# Designing a minibinder for a DUF6626 family protein

The target is a DUF6626 family protein from Alteromonadales, and the sequence used here may be just one domain of it.

Target sequence: MQLQDVYAQLKSMNLCKSKYQFSSEFLGMSKGYYSSVVLTRNDKPSICVLSILEYTLKVLASANNGSKNMIAFGSQNKLLWLAEQVRFLIDENCRSRKRKVYSF

The site is mostly helical and joins two stretches of the target: Met1 to Met13, and Phe73 to Gln85. The binder is a 92-residue minibinder with three helices.

Starting sequence: SEVEQLERRLRRASRRFLRASEGERERALREFRDGLGLLMFDMSTSARLFEQFQRAAKTVIRRAKRARTRRQKRAVLRLARREVRALERASQ

Folding the sequences together gives this model.
């Protein structure tokens, strides 16, 4: 799973309208972060950025009690599944860092 | 369309999984898992379909992690195709 996959799904679900919104509202970064740092420079997001994304997806999944709608049933499960995929990516990054520490 | 893009992605990931050397194996497994998961996730429009998706994907990936020979990898790809078709039919 890559950030591009998460962004594409959020757009498909009408929960995110732009790369600028994704950067600021889902990643907790400047509006240009996703397009320039992730897409253009191909830099990997930090564990902190990924943790913010996981948190935001879970909060959004739980947010639907109040209003007359509106995350359809499928959207809540989809958001939780996406958060789980982000957790797997965080875990992979942690394992990679442990390998670097132990390989010296 | 998005479905067609996801189908093409899964086909590419399946070929890489089948052909991957030992050094390529971990990456090929991740790409196959992602391609399969995203396609089946897109098809899952109800709680029952989502549960079917999760069980089917878990089974396929468990077998993919154990598959070492080309014959074993082909069996995994056949299972993946059967599960995708089953989910697609159930989603109509």
């Amino acid at each position: 799973m890559q950030l591009q996959d998460v962004y594409a799904q959020l757009k498909s679900m009408n929960l995110c309208k732009s790369k600028y919104q994704f950067s600021s509202e889902f990643l907790g970064m400047s509006k240009g972060y996703y397009s320039s740092v992730v897409l253009t420079r191909n830099d990997k997001p930090s564990i902190c950025v990924l943790s913010i994304l996981e948190y935001t997806l879970k909060v959004l999944a739980s947010a639907n009690n109040g209003s007359k709608n509106m995350i359809a049933f499928g959207s809540q499960n989809k958001l939780l599944w996406l958060a789980e995929q982000v957790r797997f990516l965080i875990d992979e990054n942690c394992r990679s860092r442990k390998r670097k520490v132990y390989s010296f | 369309s998005e479905v067609e893009q996801l189908e093409r992605r899964l086909r590419r990931a399946s070929r890489r999984f089948l052909r991957a050397s030992e050094g390529e194996r971990e990456r090929a497994l991740r790409e196959f898992r992602d391609g399969l998961g995203l396609l089946m996730f897109d098809m899952s429009t109800s709680a029952r379909l989502f549960e079917q998706f999760q069980r089917a994907a878990k089974t396929v990936i468990r077998r993919a992690k154990r598959a070492r020979t080309r014959r074993q990898k082909r069996a995994v790809l056949r299972l993946a195709r059967r599960e995708v078709r089953a989910l697609e039919r159930a989603s109509q």

All structures and binding effects here are computed rather than measured, and may be mistaken. Each mutant is built on the current lead, at first the starting design, and compared with it. Changed residues always belong to the binder.

## Helices 2 and 3 and their connecting loop

Taken on its own, asparagine in place of Asp42 is predicted to favor binding strongly. On helix 2, the aspartate only grazes the target's Lys78, whereas the asparagine hydrogen-bonds to the target's Gln9. An amide can donate as well as accept hydrogen bonds, which may explain the gain. This mutant becomes the current lead.

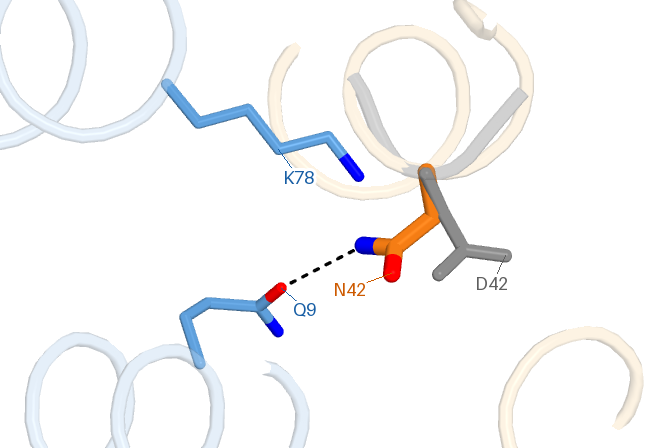
Asparagine in place of Asp42 near target Gln9 and Lys78, with the old side chain gray, the new one orange and target residues blue. Only one of the repeated predictions is pictured each time, with dashes for its possible hydrogen bonds; a bond that most other predictions lack is treated as absent in the text.

With glutamate in place of Arg66, the binder is expected to bind about as tightly. Neither side chain makes lasting contact with the target from this helix 3 position, so the charge reversal presumably goes unfelt. Arg66 stays.

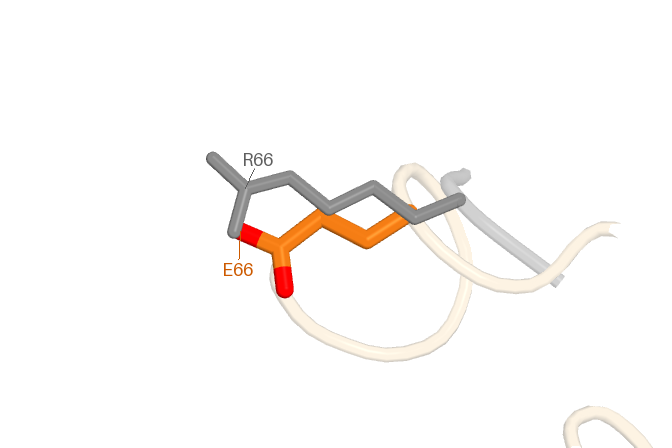
Glutamate in place of Arg66, with no target residue close enough to draw.

The model suggests that glutamines in place of Gly37 and Thr45 leave affinity higher than before. On helix 2, Gln37 lies against the target's Trp81, which glycine scarcely reaches. In the loop, Gln45 brushes the target's Lys78, where threonine has no steady contact.

Nearby, Phe41 gains contact with the target's Met13 and a backbone hydrogen bond to its Lys78, and Asn42 bonds to its Ser12. Leu38 leaves the target's Trp81, and Arg33 loses a salt bridge to its Glu92. Neither change can be credited alone, and both enter the current lead.

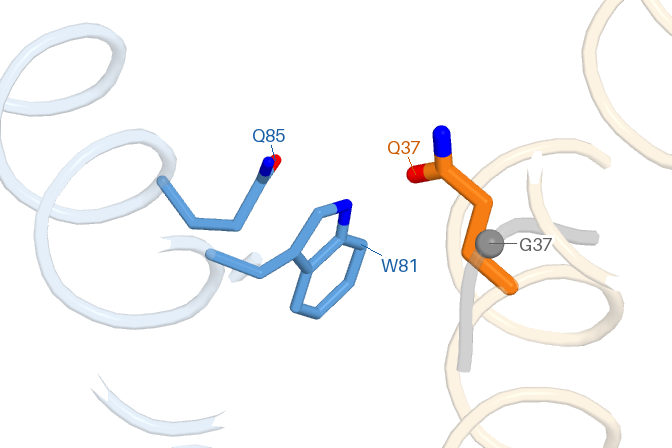
Glutamine in place of Gly37, with target Trp81 and Gln85.

## The hydrophobic center and its surroundings

With histidine in place of Asp34 and tryptophan in place of Phe41, both on helix 2, predicted engagement fades sharply. In the current lead, Asp34 hydrogen-bonds to the backbone of the target's Met1, and Phe41 nestles among its Gln9, Met13, Lys78, Trp81 and Leu82. The mutant cannot be placed reliably on the target. Tryptophan may be too large, but either change could be responsible.

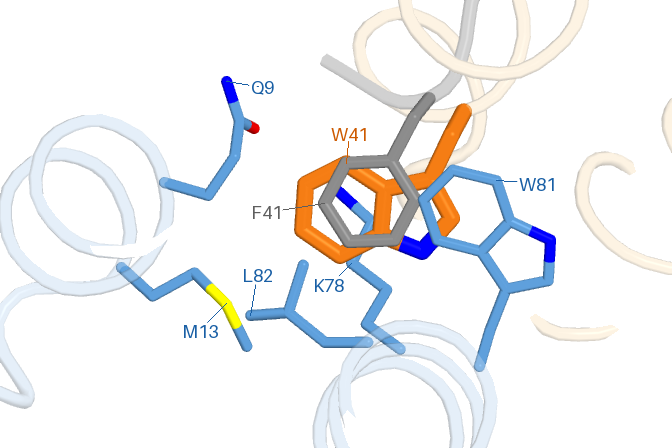
Tryptophan in place of Phe41, with target Gln9, Met13, Lys78, Trp81 and Leu82.

When tyrosine in place of Leu38 is modeled, the complex is greatly destabilized. The leucine, on helix 2, rests against the target's Met1, Asp5 and Gln9, while the mutant has no dependable binding position. A rigid ring probably fits poorly in a space that suits a branched aliphatic side chain.

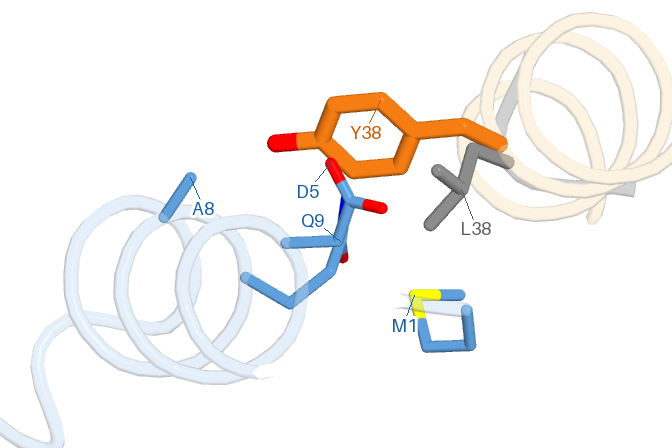
Tyrosine in place of Leu38, with target Met1, Asp5, Ala8 and Gln9.

Taken together, methionine in place of Phe41 and leucine in place of Phe50 are predicted to disfavor binding strongly. Met41 keeps the target's Lys78 and Trp81 but gives up its Gln9, Met13 and Leu82. On helix 3, Phe50 covers the target's Asn77, Lys78 and Trp81, whereas Leu50 makes no steady contact. Hydrophobicity alone seems insufficient at one or both positions.

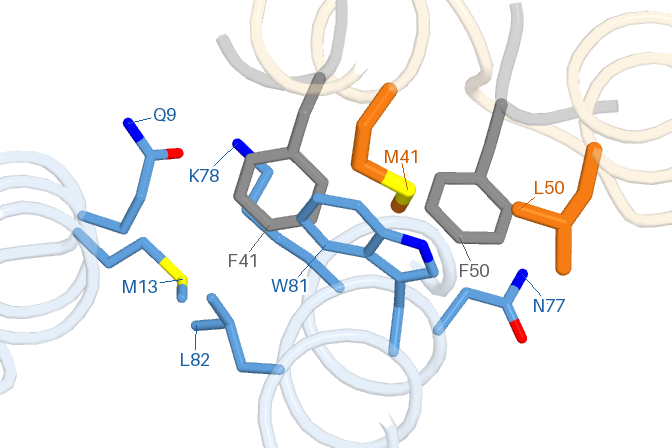
Methionine in place of Phe41 and leucine in place of Phe50, with target Gln9, Met13, Asn77, Lys78, Trp81 and Leu82.

With phenylalanine in place of Gln37 and proline in place of Phe41, the binder is expected to bind far less tightly. Both original residues touch the target's Trp81, and the mutant's placement is uncertain. Proline removes the aromatic ring and may distort helix 2, so the pair says little about phenylalanine at position 37.

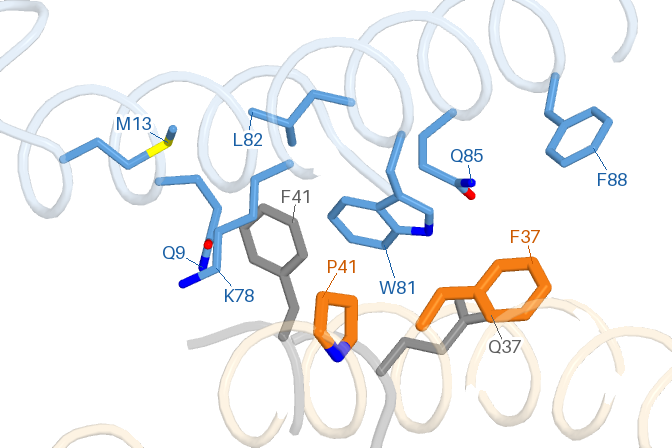
Phenylalanine in place of Gln37 and proline in place of Phe41, with target Gln9, Met13, Lys78, Trp81, Leu82, Gln85 and Phe88.

The model suggests that tyrosine in place of Leu38, paired with asparagine in place of Ser44, leaves affinity much lower. Ser44, in the loop, normally makes a backbone hydrogen bond to the target's Lys78, but no reliable complex emerges here. The tyrosine does comparable damage alone, so the asparagine's effect is unknown.

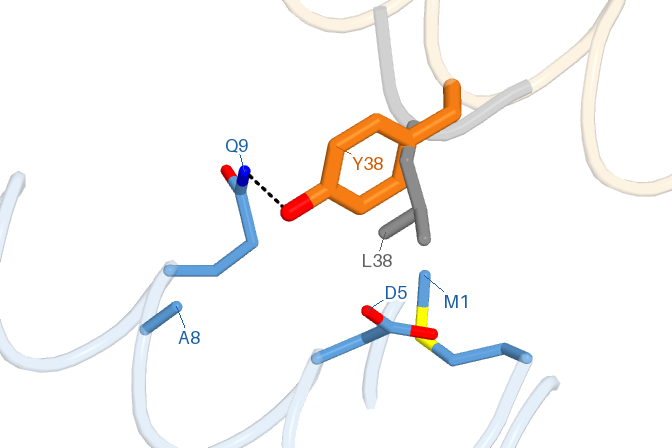
Tyrosine in place of Leu38, with target Met1, Asp5, Ala8 and Gln9.

With serine in place of Phe41, predicted engagement falls steeply. Serine keeps the backbone bond to the target's Lys78 and touches its Trp81, but cannot fill the space toward its Gln9, Met13 and Leu82. Glu2 and Asn42 also lose their hydrogen bonds to the target's Gln9, and Asn42 its bond to target Ser12. The ring apparently holds its polar neighbors in position.

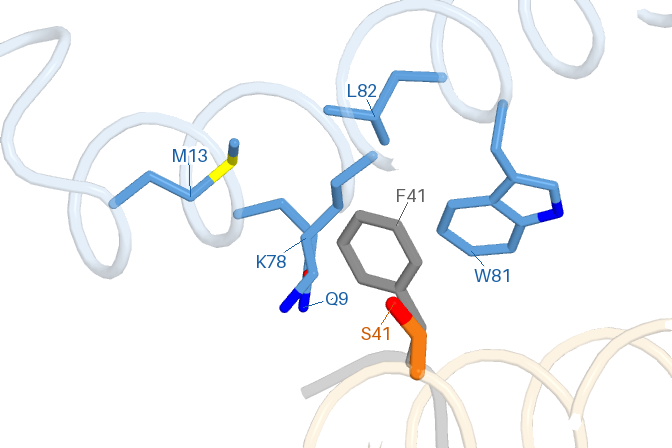
Serine in place of Phe41, with target Gln9, Met13, Lys78, Trp81 and Leu82.

When tryptophan in place of Ser44 and glutamate in place of Phe50 are modeled, the complex is severely destabilized. No trustworthy arrangement replaces the original contacts around the target's Lys78. A charge against the target's Trp81 and added bulk in the loop are both plausible causes.

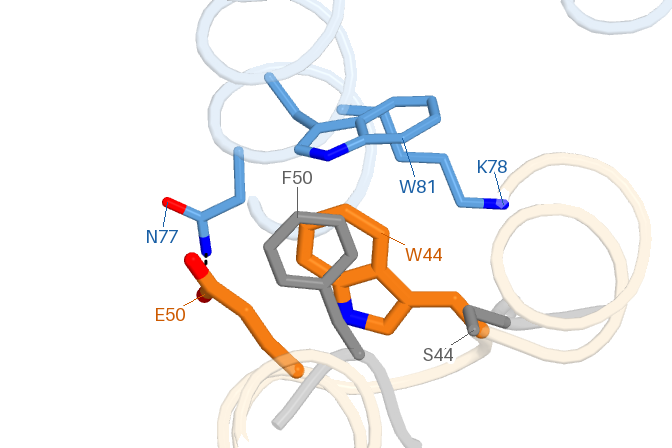
Tryptophan in place of Ser44 and glutamate in place of Phe50, with target Asn77, Lys78 and Trp81.

## Helix 1 and the flanks of the interface

Together, aspartate in place of Glu2 and tryptophan in place of Phe41 are predicted to disfavor binding heavily. Glu2, on helix 1, hydrogen-bonds to the target's Gln9, which aspartate might be too short to reach, though the mutant's position is too uncertain to tell. Both Trp41 mutants fare badly, casting suspicion on the larger ring without isolating it.

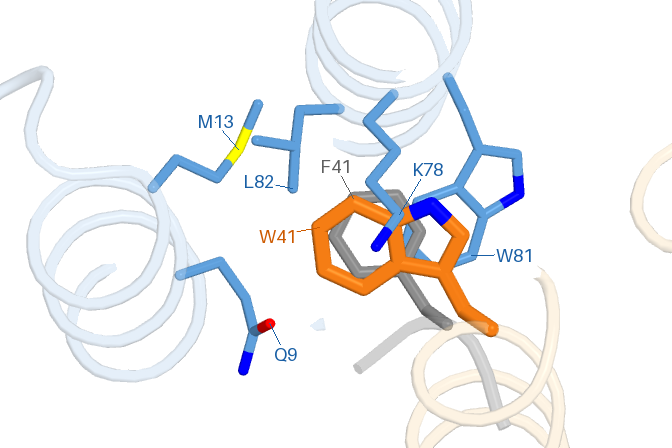
Tryptophan in place of Phe41, with target Gln9, Met13, Lys78, Trp81 and Leu82.

With tyrosine in place of Glu2, the binder is expected to bind more tightly. Tyrosine preserves the hydrogen bond to the target's Gln9 and also lies across its Ala8, Gln9 and Ser12. The backbone of Leu38 gains a bond to that same glutamine. Covering more surface while keeping the polar contact probably accounts for the benefit, and Tyr2 joins the current lead.

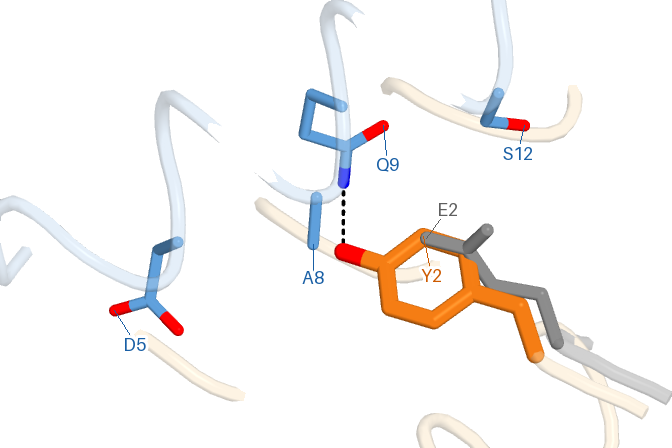
Tyrosine in place of Glu2, with target Asp5, Ala8, Gln9 and Ser12.

The model suggests that tyrosine in place of Phe50 leaves affinity far lower. The ring still meets the target's Asn77 and Trp81 but loses its Lys78. That modest difference hardly explains so large a drop, although the added hydroxyl may be difficult to accommodate.

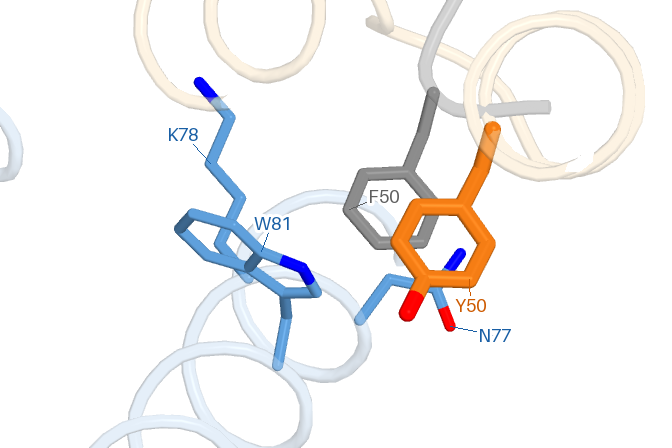
Tyrosine in place of Phe50, with target Asn77, Lys78 and Trp81.

With histidine in place of Leu38, predicted engagement weakens greatly. Histidine still touches the target's Met1 and Asp5 and adds hydrogen bonds to its Asp5 and Gln9. However, leucine's packing against target Gln9 disappears, Phe41 parts from target Met13, and Asn42 loses its bond to target Gln9. New hydrogen bonds apparently cannot make up for a poorer fit.

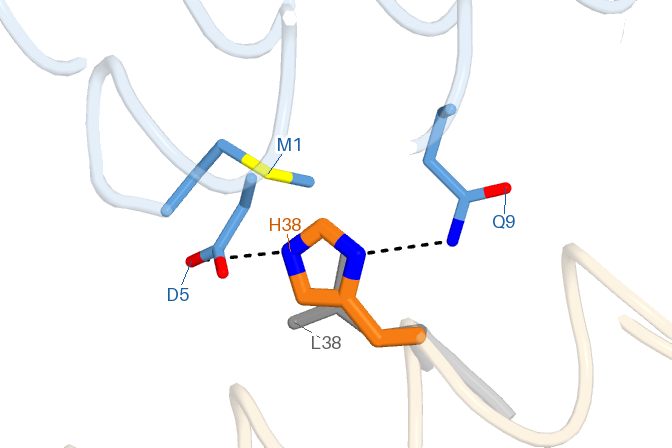
Histidine in place of Leu38, with target Met1, Asp5 and Gln9.

When arginine in place of Tyr2 is modeled, the complex is markedly destabilized. Of tyrosine's partners, arginine retains only the target's Ala8. Leu38 and Phe41 lose their backbone bonds, Phe41 leaves the target's Met13, and Asp34 sits near the like-charged target Asp5. Losing the ring and its hydrogen bond seems to unsettle helix 2 as well.

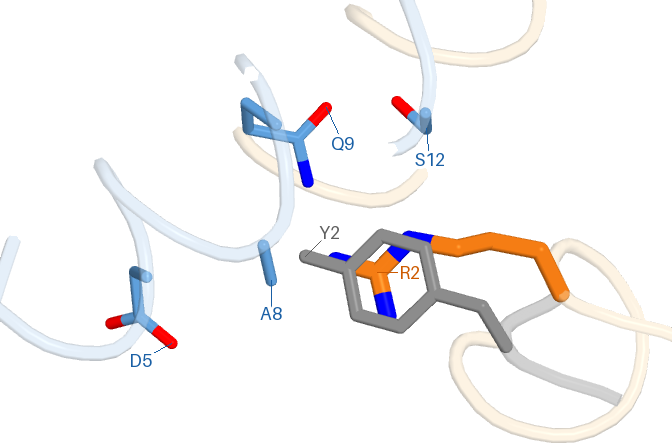
Arginine in place of Tyr2, with target Asp5, Ala8, Gln9 and Ser12.

## Around the target's Lys78 and Trp81

Taken on its own, arginine in place of Ser44 is predicted to disfavor binding strongly. Serine bonds to the target's Lys78 through its backbone, so contacts alone do not explain why the mutant finds no reliable placement. The loop may need a small residue, consistent with the earlier asparagine and tryptophan mutants.

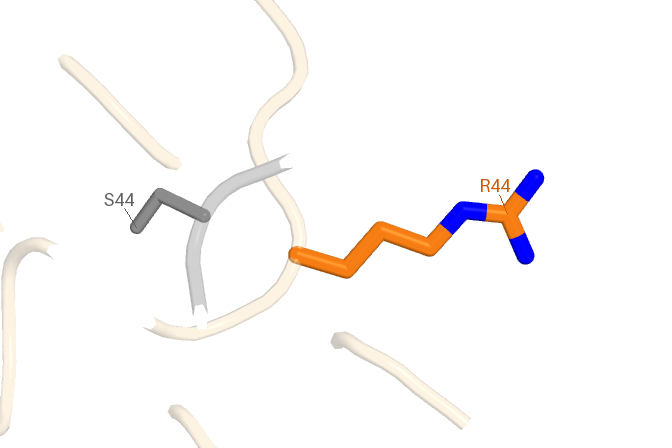
Arginine in place of Ser44, with no target residue close enough to draw.

With serine in place of Phe41 and glutamine in place of Asn42, the binder is expected to bind much less tightly. Ser41 touches only the target's Trp81, and the longer amide bonds to its Lys78 instead of its Gln9 and Ser12. Leu38 and Ser44 lose their backbone bonds. Serine is already very costly alone, and glutamine does not rescue it.

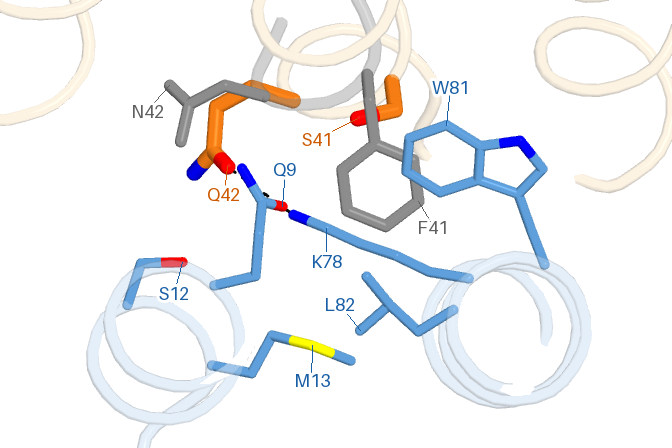
Serine in place of Phe41 and glutamine in place of Asn42, with target Gln9, Ser12, Met13, Lys78, Trp81 and Leu82.

The model suggests that histidine in place of Phe41 and isoleucine in place of Ser44 leave affinity far lower. Both original residues bond to the target's Lys78, and the mutant's placement is unresolved. Either the more polar ring or the bulkier loop residue could be at fault.

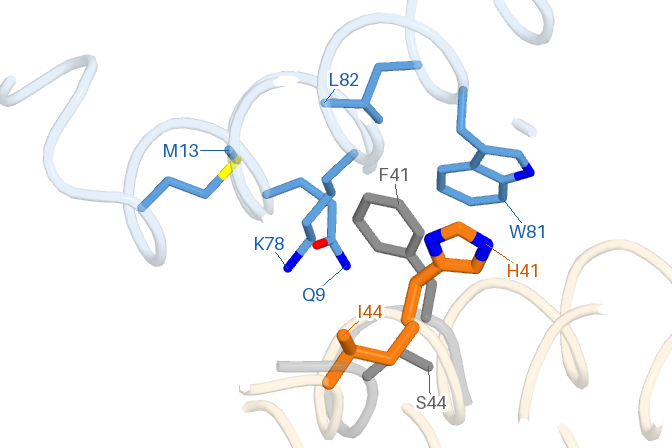
Histidine in place of Phe41 and isoleucine in place of Ser44, with target Gln9, Met13, Lys78, Trp81 and Leu82.

With valine in place of Phe50, predicted engagement drops sharply. Valine reaches the target's Asn77 but neither its Lys78 nor its Trp81. Gln54 now touches that tryptophan, while Tyr2 and Leu38 each loosen their hold on the target's Gln9. Valine is probably too short to stand in for the ring.

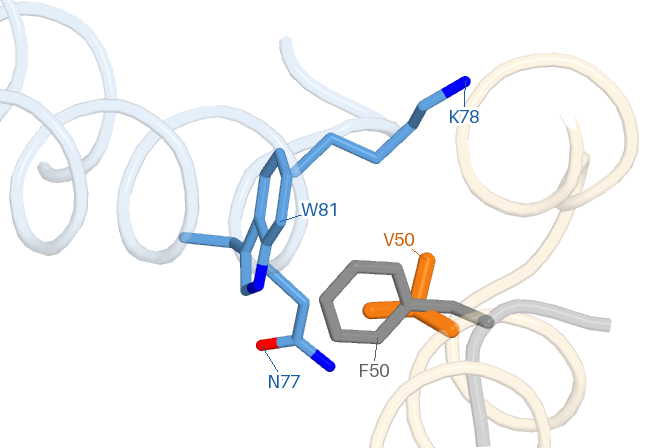
Valine in place of Phe50, with target Asn77, Lys78 and Trp81.

## What the target wants

The best design carries Tyr2, Gln37, Asn42 and Gln45. It is predicted to bind far better than the starting design, and its interface is modeled with confidence.

Final sequence: SYVEQLERRLRRASRRFLRASEGERERALREFRDGLQLLMFNMSQSARLFEQFQRAAKTVIRRAKRARTRRQKRAVLRLARREVRALERASQ

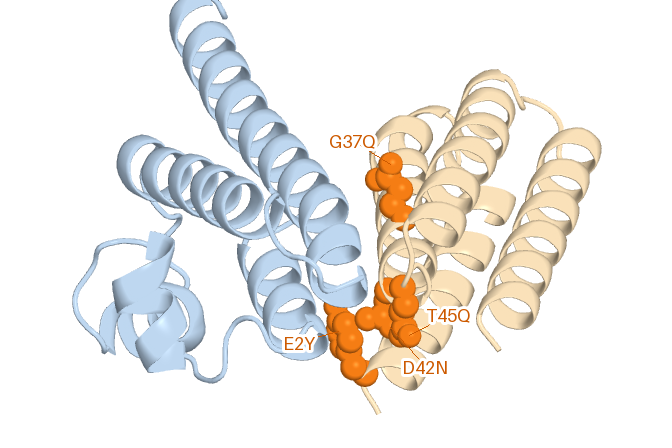
The final complex, with the target pale blue, the binder pale orange and side chains that differ from the start as orange spheres.

The predictions favor a closely fitted hydrophobic center: Phe41 between the target's Met13, Trp81 and Leu82, Phe50 against its Asn77, Lys78 and Trp81, and Leu38 beside its Met1, Asp5 and Gln9. Around these, they favor neutral side chains able to hydrogen-bond, namely Tyr2 and Asn42 at the target's Gln9 and Ser12, and the glutamines at 37 and 45, tested only as a pair. Serine remains the preferred residue at loop position 44.

The predictions argue against shrinking either phenylalanine, adding a hydroxyl to Phe50, putting tyrosine or histidine at 38, or putting arginine at 2 or 44. Tryptophan at 41 is also suspect, though never tested alone.